Engineer: Exposed strand edges need backbone hydrogen bonds, while the hydrophobic side chains beside them need cover, with acidic residues close by. How does a minibinder meet those demands on a transcriptional regulator from Acinetobacter baumannii?

The target is: MNVDAIDLKILKYLQDNARLSNQELADLVNLSASACHRRVKILETNGIIEKYQAKVNYEKLGIKIEAIVEIKLAQLTENDHNFFLSQIKNFDEVINSYIIT

The starting binder is: ELLPVMVFVLDVRFDDDDDARYLDLPIRVNGGEPVTVPVPLAPLVDGADTVETTRTVNGVTITARVRRLR

Predicted complex (target, then binder):
């Protein structure tokens, strides 16, 4: 899977502002609108662009407390660990999760 | 088949309008029925910087440490 320098510029601009119009993005990377659109679709289809997200200012929503929860689980089977992983993604309060071994 | 100690780190956001707020962890041991371990979050609203909860489920110890960042 070959990503060229133009693809890298596209990715960098979209990381900074994913609401750029296709024409605006095309102009920034010196492509026609059709060529830019095609390249973006390839990056989406092959999974290099995994998803688009908004960065949310939670304080402005009245969600003022930010916390880290460390959970130590010992002596569980792999299946029990996977069960826990599948369940924590359902908490609205949890915005990211990581595993440290 | 038992794994070593695994640490899960959760990035959590919640508001300060509920002084009875819990994070209800569903813990399963050896494929049995899940047991809910409630981790209180309310002490962070009351000014604590950290809260630690330790529970034992079917002989397995679960430790949850909550640290307020903001």
């Amino acid at each position: 899977m070959n990503v060229d320098a133009i693809d890298l510029k596209i990715l960098k601009y979209l990381q900074d502002n994913a609401r750029l119009s296709n024409q605006e993005l095309a102009d920034l990377v010196n492509l026609s609108a059709s060529a830019c659109h095609r390249r973006v679709k390839i990056l989406e289809t092959n999974g290099i662009i995994e998803k688009y997200q908004a960065k949310v200012n939670y304080e402005k929503l009245g969600i003022k407390i930010e916390a880290i929860v460390e959970i130590k689980l010992a002596q569980l089977t792999e299946n029990d660990h996977n069960f826990f992983l599948s369940q924590i993604k359902n908490f609205d309060e949890v915005i990211n999760s990581y595993i440290i071994t | 088949e038992l794994l070593p100690v695994m640490v899960f780190v959760l990035d959590v956001r919640f508001d300060d309008d509920d002084d009875a707020r819990y994070l209800d962890l569903p813990i399963r041991v050896n494929g049995g029925e899940p047991v809910t371990v409630p981790v209180p979050l309310a002490p962070l609203v009351d000014g604590a910087d950290t809260v630690e909860t330790t529970r034992t489920v079917n002989g397995v110890t679960i430790t949850a440490r909550v640290r307020r960042l903001r």

Analyst: All structures and outcomes here are computed, not measured. The binder's first strand pairs with target strands on both sides, around I71 and Y98, and its fifth strand adds backbone bonds from E66 to K72 of the target. Each mutant is compared with the parent, the best design so far.

Engineer: Quick check on F8→Y/N30→R: predicted gain, loss, or wash?

Analyst: Gain. On the first strand, Y8 keeps phenylalanine's contacts with target L73, F84 and L85, reaches L76, and hydrogen-bonds to H81. In a loop, R30 keeps its backbone bond to target D80 and adds bonds to Q75. Either edit could be responsible, and both enter the parent.

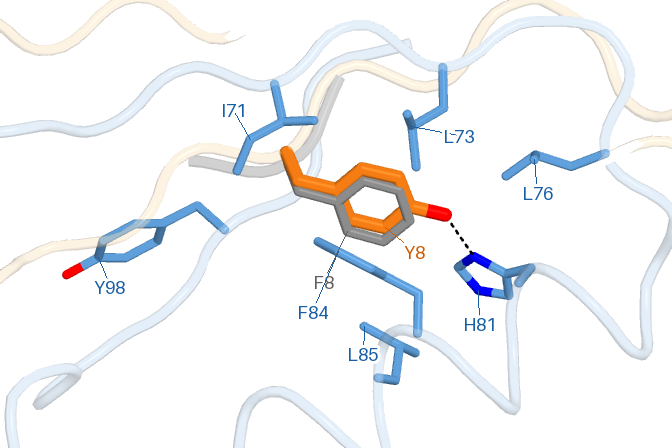
F8→Y near target L73, H81 and F84, with the old side chain gray, the new one orange and target residues blue. Each close-up shows one of several predicted models, with close polar atoms joined by dashes; the text goes by what most predictions agree on, which may be fewer bonds.

Engineer: Does V7→R/V9→D hurt predicted binding?

Analyst: No, it is essentially unchanged. Both first-strand positions keep their backbone bonds and still touch target I100. R7 forms a salt bridge with target E70, but it brings no evident net benefit in this pair, so the parent stays.

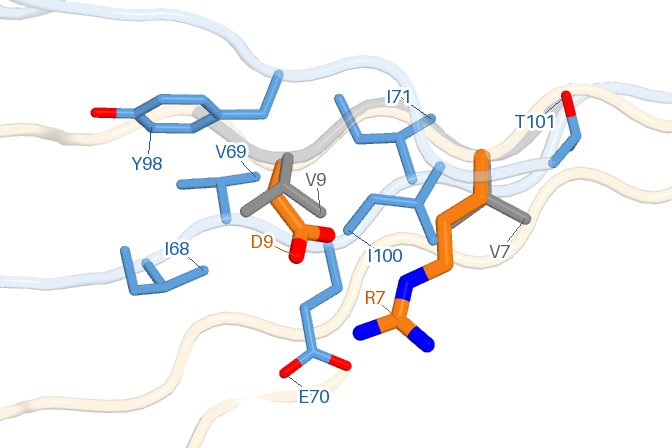
V7→R/V9→D with target E70, Y98 and I100.

Engineer: How does M6→Q/V9→L compare with the parent in predicted affinity?

Analyst: It matches closely. Q6, on the first strand, preserves methionine's backbone bond to target L73 and contact with L76. The longer L9 additionally reaches target E70, to little apparent effect.

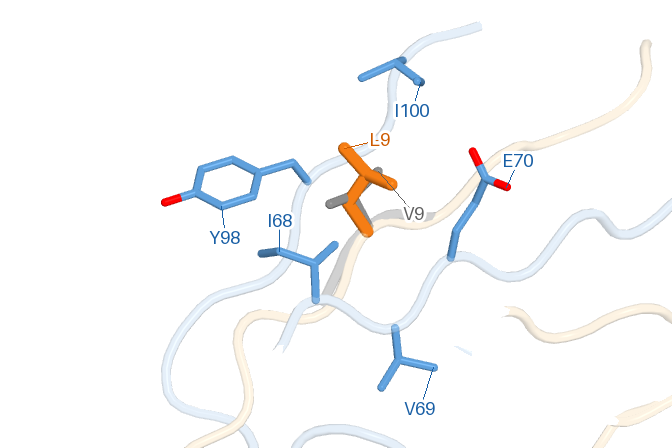
V9→L with target I68, E70 and Y98.

Engineer: Is R13→F/R30→Y/R70→Y predicted to bind worse than the parent?

Analyst: Yes, it is worse. F13, on the first strand, cannot keep arginine's salt bridge to target E66. Y70, on the fifth, loses its backbone bond to that glutamate, and Y30 loses the bonds to target Q75. Giving up these polar links plausibly explains the drop, though their shares are unknown.

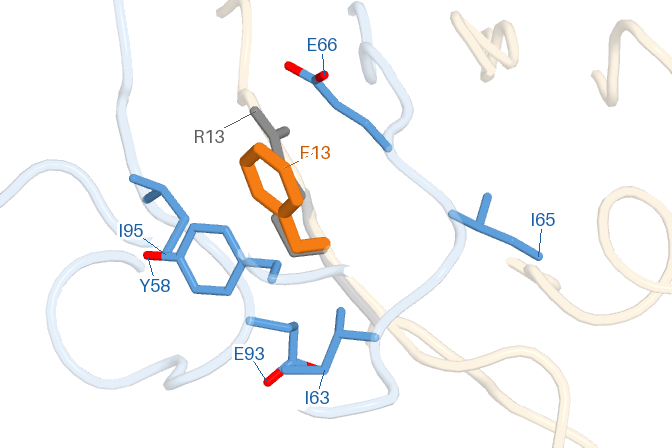
R13→F with target Y58, E66 and I95.

Engineer: Characterise the predicted outcome of L3→I/F14→Q/R67→K.

Analyst: Severely impaired binding. Binder L3, in the opening loop, bonds to the backbone of target L76, and F14, on the first strand, pairs with and covers target I65. Neither replacement holds a stable contact, while fifth-strand K67 keeps its bond to target I68. The strand seems to loosen at both ends, but no single edit can be blamed.

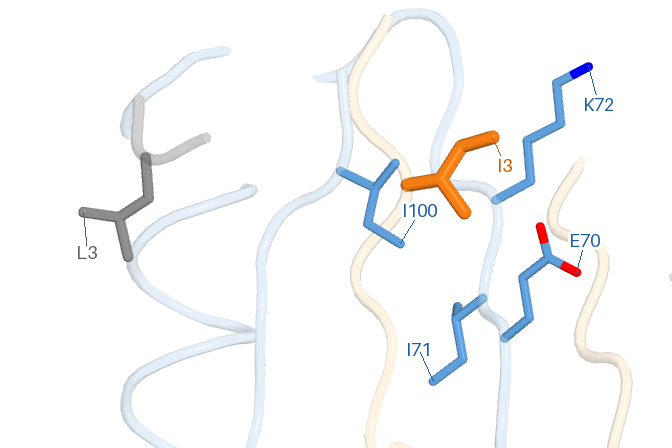
L3→I, with the old binder overlaid on the new pose, near target E70, K72 and I100.

Engineer: And L3→R/M6→Q/R65→H: gain, loss, or wash in the prediction?

Analyst: Wash. R3 retains leucine's contacts and adds a salt bridge to target E78. Q6 and fifth-strand H65 keep their backbone bonds to target L73 and E70. Position 3 apparently need not be hydrophobic.

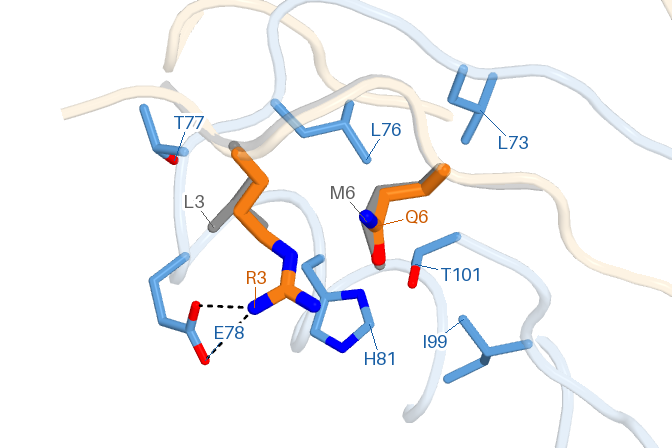
M6→Q and L3→R with target L76, E78 and H81.

Engineer: Does L44→V/V60→I weaken modelled binding?

Analyst: No, it barely moves. Binder L44, in the helix, only grazes target A67, so valine has little to lose. On the fifth strand, I60 keeps contact with target Q75 but gives up A74. Both positions look peripheral.

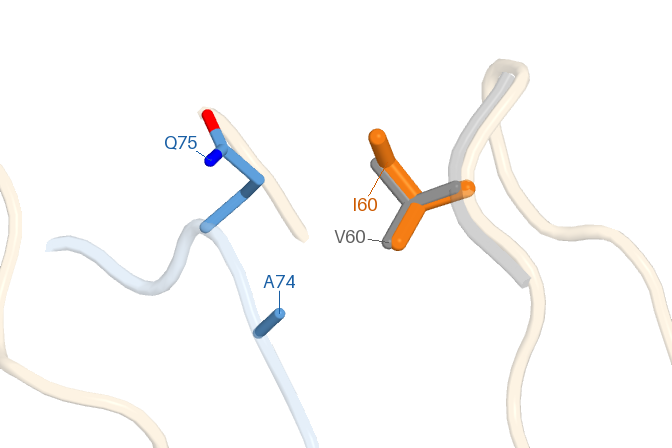
V60→I beside target A74 and Q75.

Engineer: Where does L3→F/V9→W/R65→M stand against the parent in expected affinity?

Analyst: About level. F3 adds a backbone bond to target Q75 but leaves H81. W9 donates a hydrogen bond to target E70, and M65 keeps its backbone bond there. The larger rings fit without an evident reward.

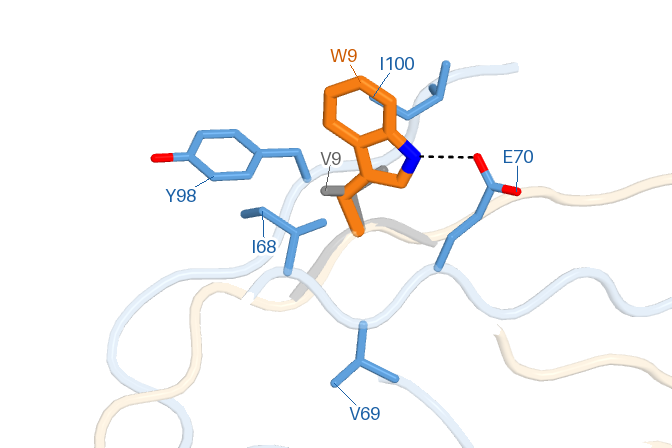
V9→W with target E70, Y98 and I100.

Engineer: Is G31→R/R67→F a weaker binder in the model?

Analyst: No, it is equivalent. Loop residue R31 keeps glycine's bond to target D80 and adds contact with T77, while F67 still pairs with target I68. The retained bonds use the binder's backbone, which probably explains the tolerance.

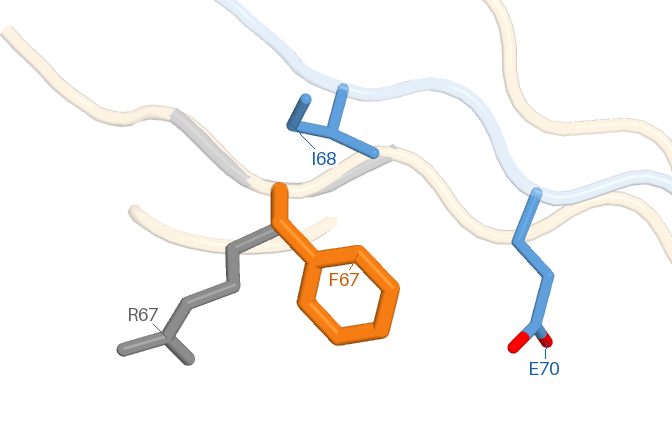
R67→F beside target I68 and E70.

Engineer: What is the predicted result of V9→D/D16→R/A64→I?

Analyst: Improved binding, and this becomes the parent. Fifth-strand I64 rests against target I71, which alanine hardly reaches. Loop residue R16 contacts target E59 and I65, where aspartate only brushes I65. D9 loses target I100 and sits near the like-charged E70. Added hydrophobic cover and a positive charge near E59 are plausible causes, but neither is isolated.

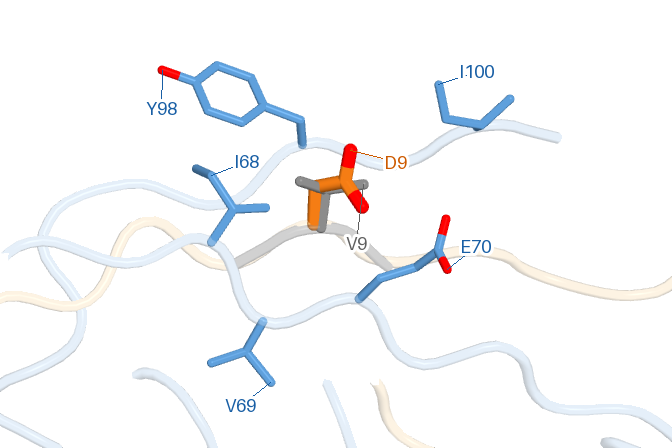
V9→D with target I68, E70 and Y98.

Engineer: Predicted gain, loss, or wash for M6→Q/V7→R/V60→T?

Analyst: Wash. Q6 and R7 lose contact with target T101 and K72 respectively, but keep their backbone bonds. T60 touches target Q75 as valine does. Strand pairing seems to matter more here than these side chains.

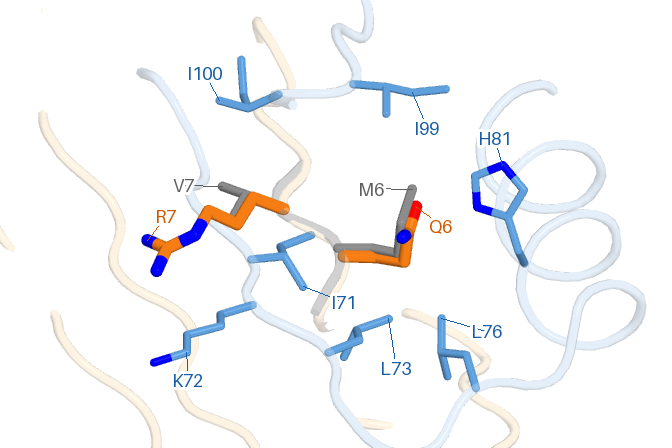
M6→Q/V7→R with target K72, L73 and I100.

Engineer: Does V5→D/V29→I hurt computed binding?

Analyst: Yes, badly. In the opening loop, D5 keeps target A74 and gains a salt bridge to K72. However, loop residue I29 loses valine's contact with target L76, and neighbouring binder R28 loses its salt bridge to D80. That loop may be displaced, though these contacts hardly explain so large a drop.

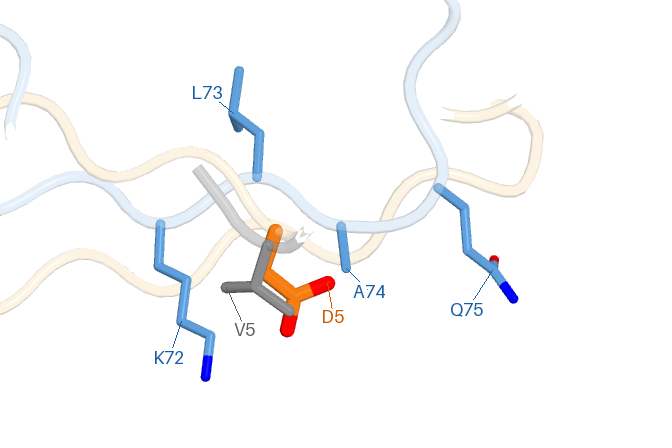
V5→D beside target K72 and A74.

Engineer: How does the predicted affinity of M6→Q/R70→N compare with the parent's?

Analyst: It is a close match. Q6 again holds target L73 and L76. N70 gives up arginine's salt bridge to target E66 but hydrogen-bonds to the backbone of K64 and E66, perhaps compensating.

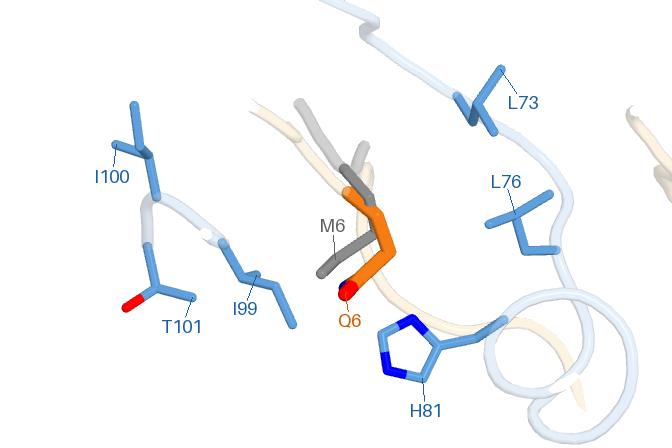
M6→Q with target L73, L76 and T101.

Engineer: Is V29→I/T63→D expected to bind worse?

Analyst: No, about equally. I29 trades target L76 for Q75, and fifth-strand D63 makes a backbone bond to target K72, which threonine scarcely touches. So isoleucine at 29 is not always costly.

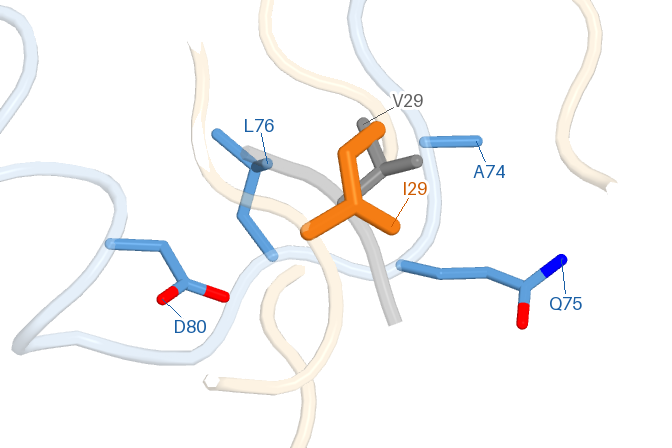
V29→I with target Q75, L76 and D80.

Engineer: Characterise the modelled outcome of V5→D/V7→R/V29→I.

Analyst: Unchanged binding. D5 touches target A74 without bridging to K72, R7 forms a salt bridge with target E70, and I29 moves from L76 to Q75. Adding V7→R thus removes the large predicted loss of V5→D/V29→I. Arginine might offset the added negative charge, or the earlier loss might reflect an unstable prediction.

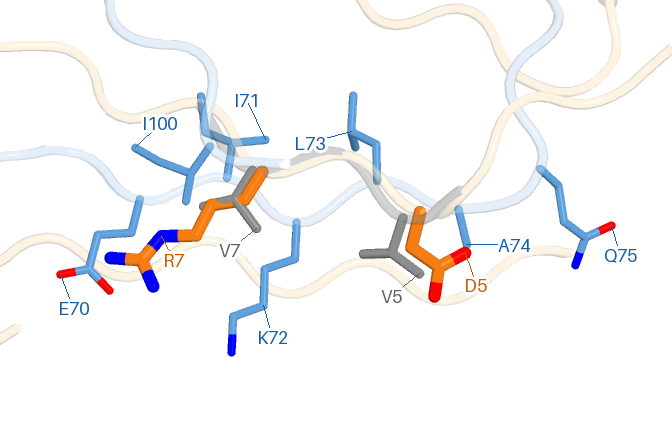
V7→R and V5→D with target E70, K72 and A74.

Engineer: Gain, loss, or wash predicted for M6→R/D9→V/R67→F?

Analyst: Loss. R6 hydrogen-bonds to target H81 but leaves L76, which methionine and glutamine both touch. V9 trades target I68 for I100, and F67 keeps its backbone bond. Earlier designs tolerate V9 and F67, which makes R6 a suspect, though not a proven cause.

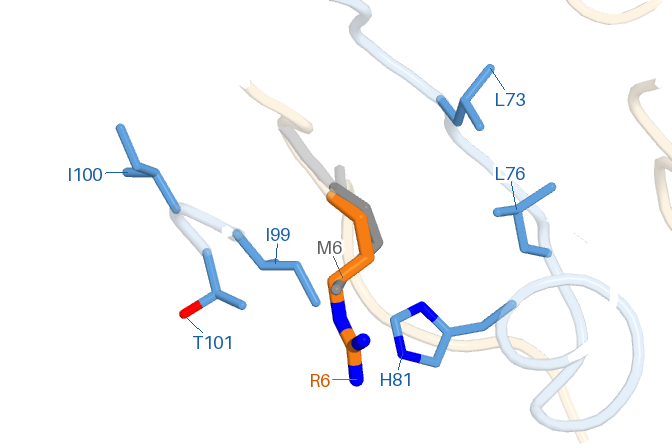
M6→R with target L76, H81 and T101.

Engineer: Which design comes out best overall?

Analyst: The one carrying F8→Y/V9→D/D16→R/N30→R/A64→I, which is predicted to bind better than the start, with a confidently modelled interface.

Its sequence is: ELLPVMVYDLDVRFDRDDDARYLDLPIRVRGGEPVTVPVPLAPLVDGADTVETTRTVNGVTITIRVRRLR

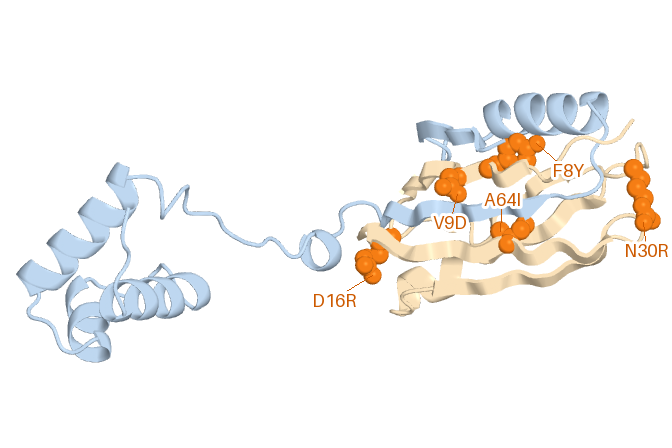
The final complex, with the target pale blue, the binder pale orange and the changed side chains as orange spheres.

Engineer: What does this target want from a binder?

Analyst: The predictions favor continuous backbone pairing through binder positions 6 to 14 and along the fifth strand, with the ends held at 3 and 14. They favor hydrophobic cover from binder Y8, L10 and I64 around target I71, and from F14 over target I65. Tyrosine's hydroxyl suits target H81, while arginines at 13, 16, 28 and 30 suit target E66, E59, D80 and Q75, although none is tested alone.

Binder positions 7, 9, 60, 65 and 67 accept varied side chains, and extra salt bridges do not reliably help. The predictions argue against replacing several interface arginines with aromatics at once, loosening both ends of the first strand, or pairing D5 with I29 without R7. They also suggest caution with arginine at 6.